Biochemist: How does a small protein cover an exposed sheet of greasy side chains while satisfying the polar groups around its rim? That is the problem posed by this site on the UBC core domain of Protein crossbronx, from Drosophila willistoni.

The target is: QQEYKILAEYKMIESEKIGGVYVIPSYANSLQWFGVFFGRKDFYSEGVFRFTLLLPDRFPDDKTLPSIIFQQKIFHPLICPYTHSLDISHAFPEWRCGDDHLWQLLKYMQAVFSDPLESIRHVEMDKLKNSEAADLLINNREEFANRTRENIRESLA

The starting minibinder, 79 residues long, is: MVEFEKVYGDNSYIRKYRDEKGRQLYVIYDIEDGILFPMYVSPDDELEVILEPMKVEIEDAERLLEEQAKKYLKEILNQ

The two are predicted to dock like this:
Amino acid sequence: QQEYKILAEYKMIESEKIGGVYVIPSYANSLQWFGVFFGRKDFYSEGVFRFTLLLPDRFPDDKTLPSIIFQQKIFHPLICPYTHSLDISHAFPEWRCGDDHLWQLLKYMQAVFSDPLESIRHVEMDKLKNSEAADLLINNREEFANRTRENIRESLA
Amino acid sequence: MVEFEKVYGDNSYIRKYRDEKGRQLYVIYDIEDGILFPMYVSPDDELEVILEPMKVEIEDAERLLEEQAKKYLKEILNQ
């Protein structure tokens, strides 16, 4: 039963208008998906960022959030510099079976990279995963861009 | 003779291959960016993405997708 629901989520991703993000479920573990994200805008443009999408054991019948974990450090206010995980909790406080879908999550990921300043507009500084990134994004865009250019260069190696 | 699963989405055309050894190859044409590239996941769950995508006009997309999918599959099967 879970396998049919996971396949349905995958098929929704294919049918939605999501360009620049592509995923392949693990052959051996359908709760683990491998993905690539092509940066298209501003600070992350031309980056090719690889990530793992982890689904909780009872997905989608689980309030526990899926995890997006990048294979490299990415300088971004919502990405933990130590675990490389994207904090989705401000947009998805819990996973609502039937209402929340993985294609929405992937579009959210694209949105926070496309406009990182907007992504943190309503998040308190002490609730961000990387307050240094937020400070530079707000107060020194040139240095923020220097840091993300390093991420882009690493993604292309 | 290997047959790819063909997917035509709003933002991409994809050719998918999967075998019983756990090799998975998706060759993807991204319509908005006009690029064609492979994604390969090995039986050991290691993701490889070719970093030099081909620039491909939409008029040539299906033809080149077929050609490149066969090429990449040969490379994978010869390993």

Structural biologist: Every structure and binding outcome here is computed rather than measured. Each trial mutates the best design so far, which we call the template.

Biochemist: How does V49F change affinity for the target?

Structural biologist: It is predicted to leave it about unchanged, so the template stays. On binder strand 5, valine touches target V36 and makes a backbone hydrogen bond to R50. Phenylalanine reaches target F38 and V48 instead, apparently an even trade.

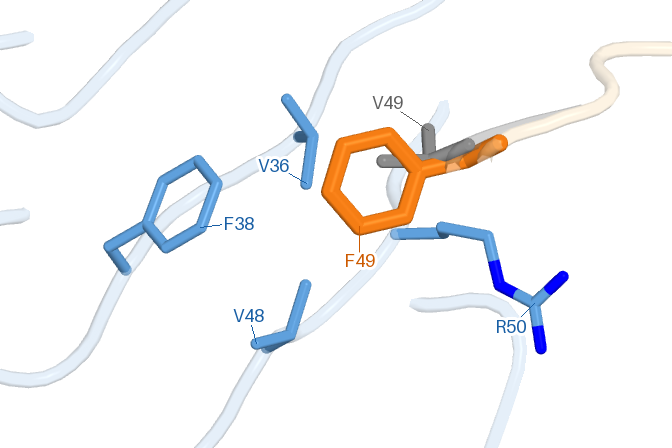
V49F, with the old side chain gray, the new one orange, and target V36, F38, V48 and R50 blue. Dashes in these pictures mark polar contacts in a single prediction; the description keeps to bonds found in a majority of the models.

Biochemist: My colleague thinks S12V, D30Q and D45W together weaken binding. Is that true?

Structural biologist: Yes, predicted binding is far worse. In the template, S12 and D30 lie against target Y22, D30 pairs with target R40, and D45 hydrogen-bonds to target S26. The variant cannot be placed reliably, and no single mutation can be blamed.

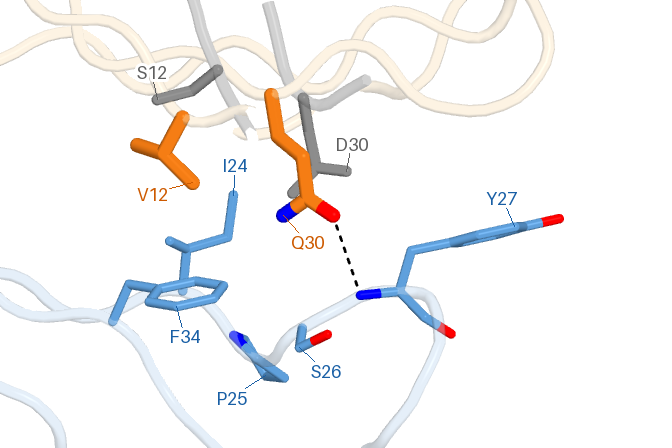
D30Q and S12V, with the old binder laid onto the new pose, near target I24, Y27 and F34.

Biochemist: Does L47Y make the binder stick better?

Structural biologist: No, it is predicted to bind far worse. This strand 5 leucine rests against target F34 and R50. Tyrosine adds bulk and a hydroxyl that may be costly to bury, but there is no trustworthy pose to confirm that.

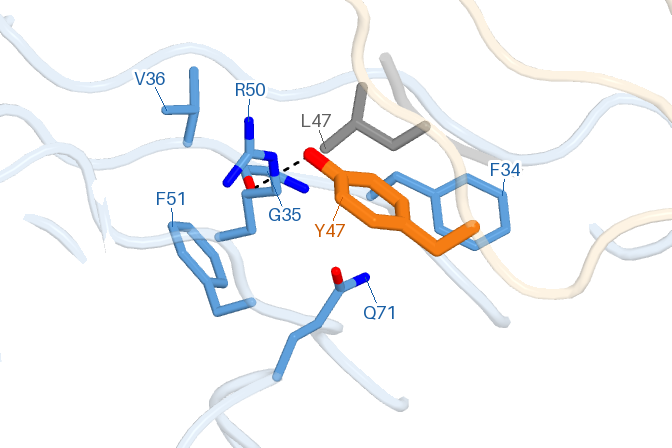
L47Y beside target F34, G35 and R50.

Biochemist: What do K16Q, Y26F and D45Y do to affinity?

Structural biologist: They lower it sharply in the prediction. The template's K16 bonds to target Y10 and E14, its Y26 touches target I24, and its D45 meets target S26 and F34. Two charges go at once, but the new pose is too uncertain to reveal a cause.

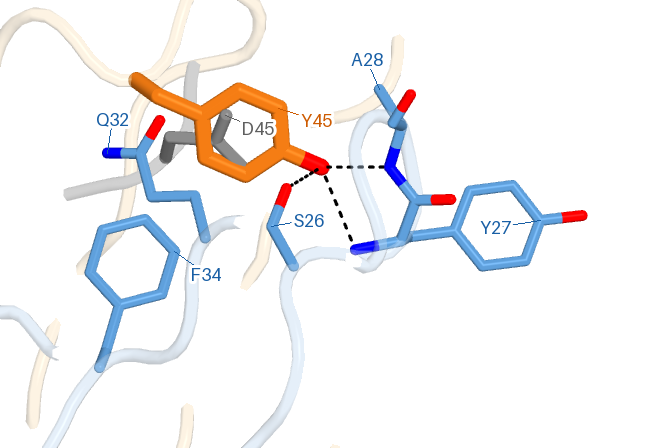
D45Y beside target S26, Q32 and F34.

Biochemist: Is my colleague right that D30W binds more poorly than the template?

Structural biologist: Yes, far more poorly, as modelled, with no dependable pose. From strand 3, aspartate hydrogen-bonds to target Y22 and the G20 backbone and forms a salt bridge with R40. A large neutral ring presumably cannot replace that network.

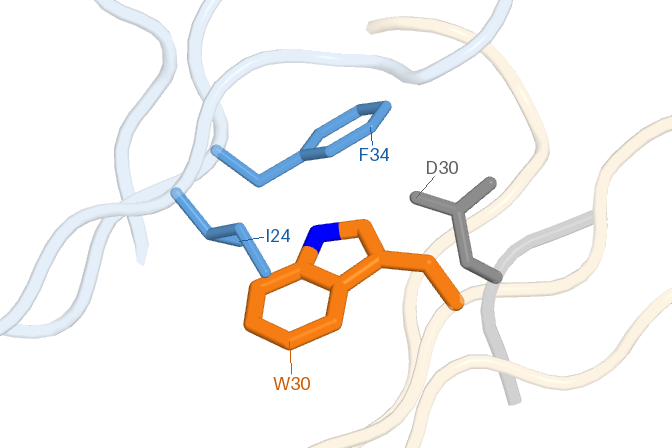
D30W, with the old binder laid onto the new pose, near target I24 and F34.

Biochemist: Would M39F improve binding?

Structural biologist: No, predicted binding worsens. Methionine on strand 4 spans target Y22, I24, G35 and V36. Phenylalanine adds target V23, but binder contacts with target K11, E14 and K17 are lost elsewhere. The rigid ring may shift how the binder sits.

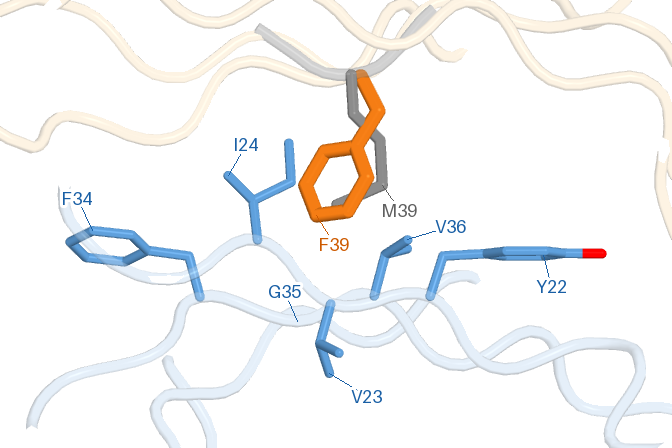
M39F among target Y22, V23, I24, G35 and V36.

Biochemist: How does D45S affect affinity?

Structural biologist: It is expected to lower it. Serine on strand 5 keeps the hydrogen bond to target S26 and the contact with F34, while contacts elsewhere shuffle. The missing charge may matter.

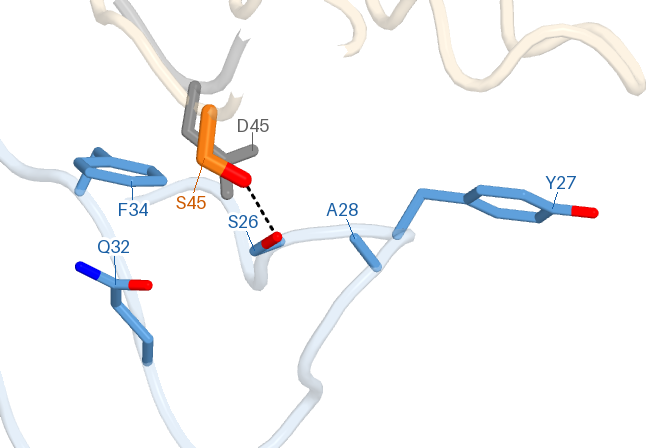
D45S beside target S26, Q32 and F34.

Biochemist: My colleague expects weaker binding from K16H, Y26A and D33Y together. Do you agree?

Structural biologist: Yes, it is predicted to be much weaker. Loop residue 33 trades its salt bridge with target R40 for hydrogen bonds to the backbone of F38, G39 and R40. Binder H16 loses target Y10 and E14, and binder A26 scarcely reaches target I24. The losses plausibly outweigh the gains.

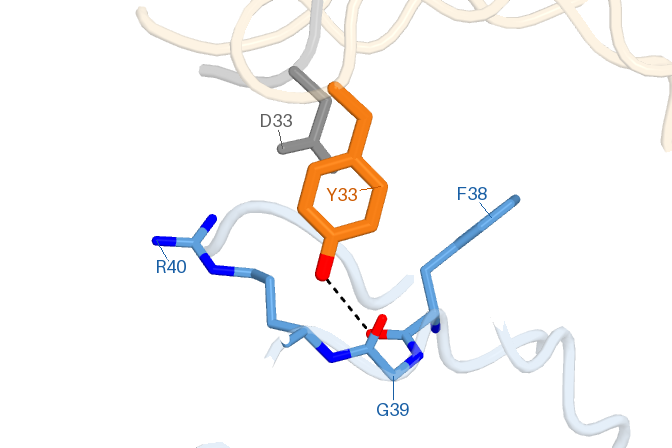
D33Y beside target F38, G39 and R40.

Biochemist: Does Y26H help the binder stick?

Structural biologist: Yes, it improves predicted binding and becomes the template. The smaller ring on strand 3 still touches target I24, and binder M39 gains target V23, though some packing against target Y10 and E14 goes. Histidine may let the sheets settle together, but the contacts give no clear reason.

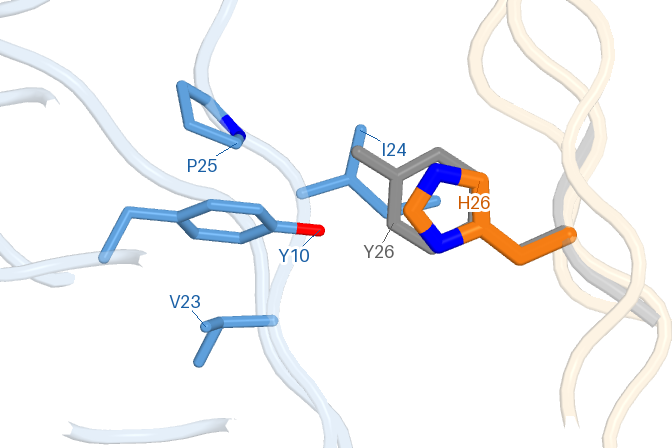
Y26H beside target Y10, V23 and I24.

Biochemist: How do V7N, D19F and F37L change affinity?

Structural biologist: They lower predicted affinity. Binder positions 7 and 19 have little contact before or after. On strand 4, leucine keeps target F38 and gains V36, but loses the phenylalanine's contact with Y22. That could be the cost, though the mutation is not isolated.

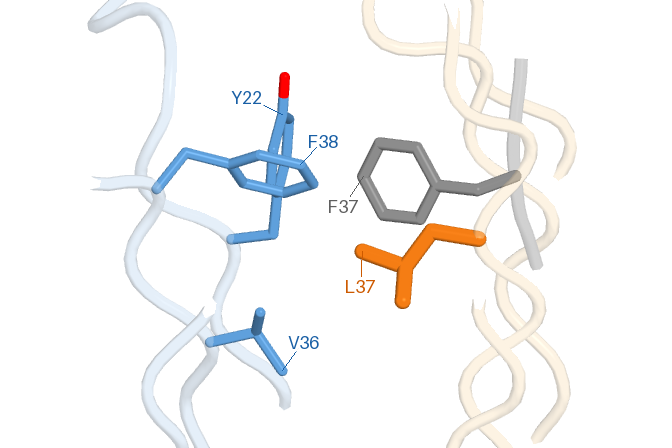
F37L beside target Y22, V36 and F38.

Biochemist: Is N11D a poorer binder than the template, as my colleague suspects?

Structural biologist: No, it is predicted to bind slightly more strongly, and is carried forward. This loop residue still lies against target K17, I18 and G19, and adds a hydrogen bond to the I18 backbone. A negative charge near that lysine may also help.

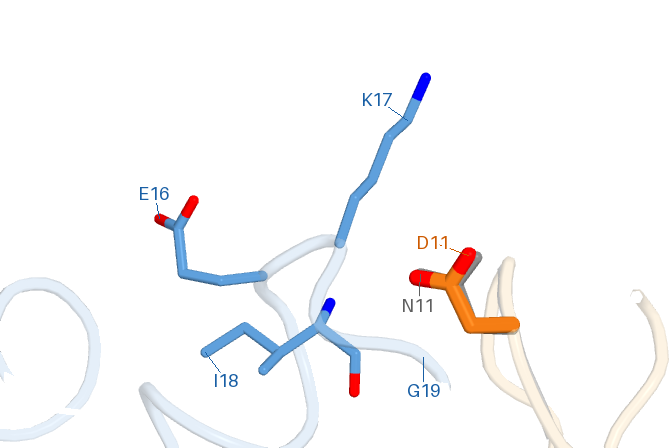
N11D beside target K17, I18 and G19.

Biochemist: Does D45N give a better grip?

Structural biologist: No, computed binding is worse. Asparagine has nearly the same shape and keeps the contacts with target S26 and F34, so those don't explain it. As with serine, I suspect the lost charge, although no salt bridge is seen here.

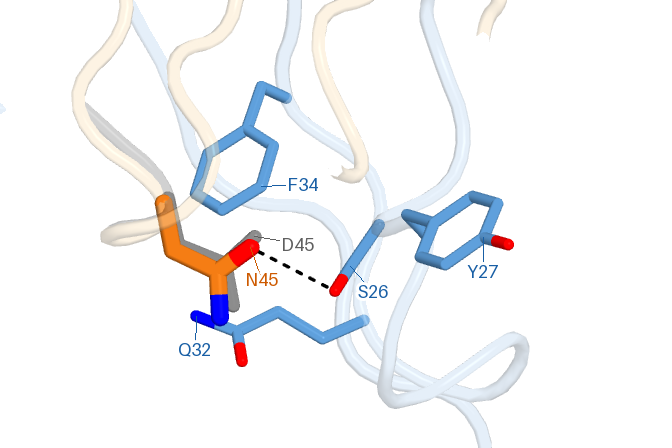
D45N beside target S26, Q32 and F34.

Biochemist: What happens to affinity with Q24I?

Structural biologist: It is predicted to fall. Glutamine on strand 3 touches target I24 and hydrogen-bonds to the P25 backbone. Isoleucine lies against target I24 and Y27 but cannot make that bond, and the greasy contact seems not to compensate.

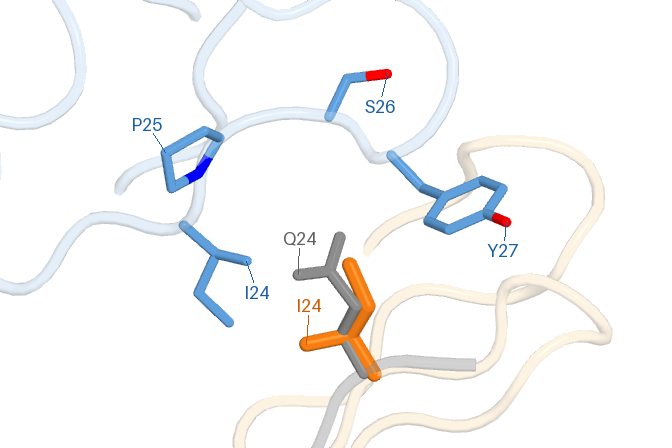
Binder Q24I beside target I24, P25 and Y27.

Biochemist: My colleague thinks V49W weakens binding. What is your view?

Structural biologist: The prediction agrees. Tryptophan leaves target V36 for F38, V48 and R50, and the neighbouring binder L47 loses target F34. Since phenylalanine is tolerated, the larger ring may exceed the available room.

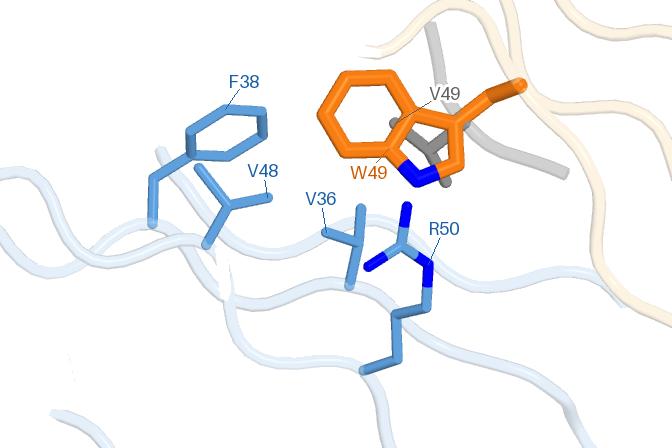
V49W among target V36, F38, V48 and R50.

Biochemist: Would the binder stick better with D45G?

Structural biologist: No, modelled binding is worse. Without a side chain, it loses the hydrogen bond to target S26 and only grazes F34. Glycine may also loosen the strand.

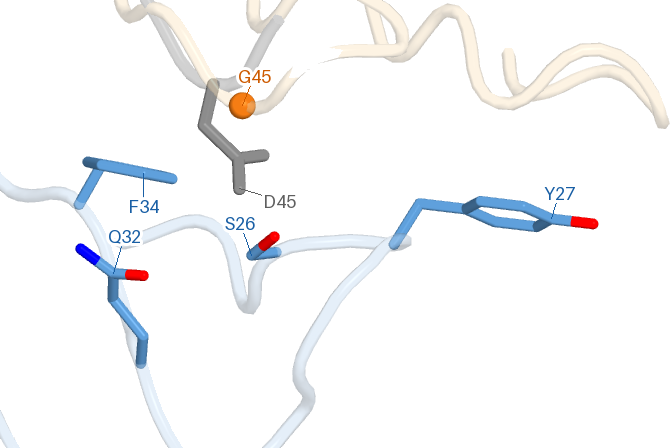
D45G beside target S26, Q32 and F34.

Biochemist: How do I35R, P38A and L47F together change affinity?

Structural biologist: They raise predicted affinity slightly, and all join the template. Binder F47 keeps target F34 and R50 and adds G35. On strand 4, R35 gives up target F38 and only brushes E46, V48 and L156, while binder position 38 makes no lasting contact either way. None can take sole credit. Still, tolerance of F47 suggests that the hydroxyl is the trouble in L47Y, albeit in a different background.

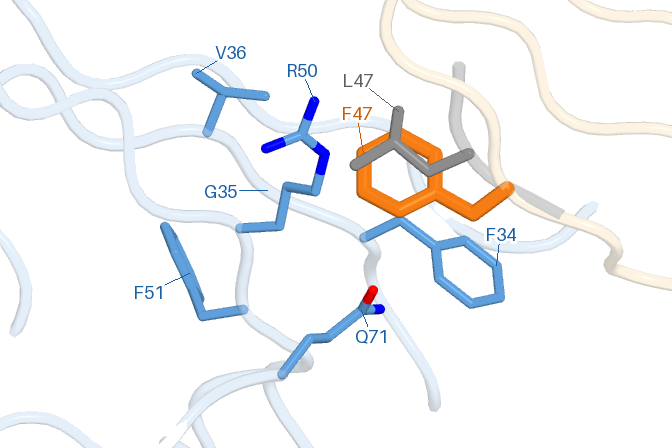
L47F beside target F34, G35 and R50.

Biochemist: Is it true, as my colleague believes, that D45L binds more poorly?

Structural biologist: Yes, according to the prediction. In this template, aspartate hydrogen-bonds to both target S26 and Q32. Leucine keeps only the contact with F34, so packing alone appears insufficient.

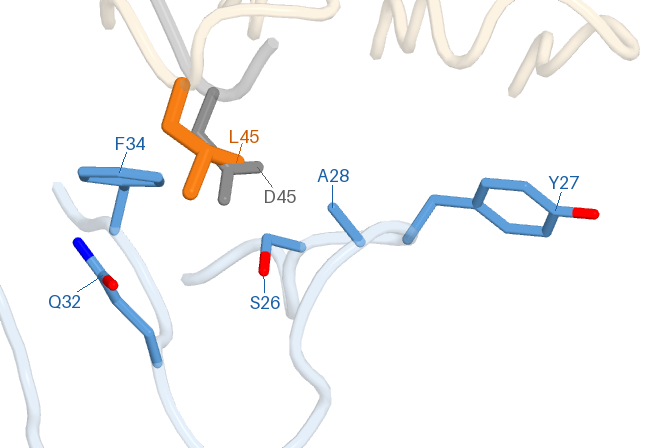
D45L beside target S26, Q32 and F34.

Biochemist: Which design comes out best overall?

Structural biologist: The one carrying Y26H, N11D, I35R, P38A and L47F. It is predicted to bind far better than the start, with a confidently modelled interface.

Its sequence is: MVEFEKVYGDDSYIRKYRDEKGRQLHVIYDIEDGRLFAMYVSPDDEFEVILEPMKVEIEDAERLLEEQAKKYLKEILNQ

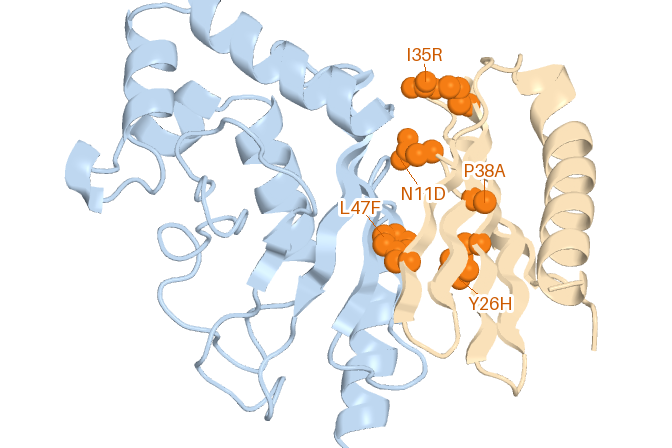
The final complex, with the target pale blue, the binder pale orange, and side chains that differ from the start as orange spheres.

Biochemist: So what does this target want from a binder?

Structural biologist: The predictions favor a hydrophobic sheet face over target Y22, I24, F34, V36 and F38. Binder I28, F37, M39, V41, F47 and V49 supply it, with flexible methionine preferred to phenylalanine at 39. Beside them, histidine does better than tyrosine at 26.

Around that patch, they favor specific polar partners. Binder D30 and E32 meet target R40, binder Q24 bonds to the target backbone, and binder K16 pairs with target E14, though K16 is never mutated alone. Aspartate has a slight edge at binder position 11, even though its added hydrogen bond is absent from the final model. At 45, facing target S26 and Q32, aspartate beats every replacement tried.

They argue against neutralizing binder D45, putting tryptophan at 30 or 49 or tyrosine at 47, and trading the hydrogen bond at 24 for a greasy contact.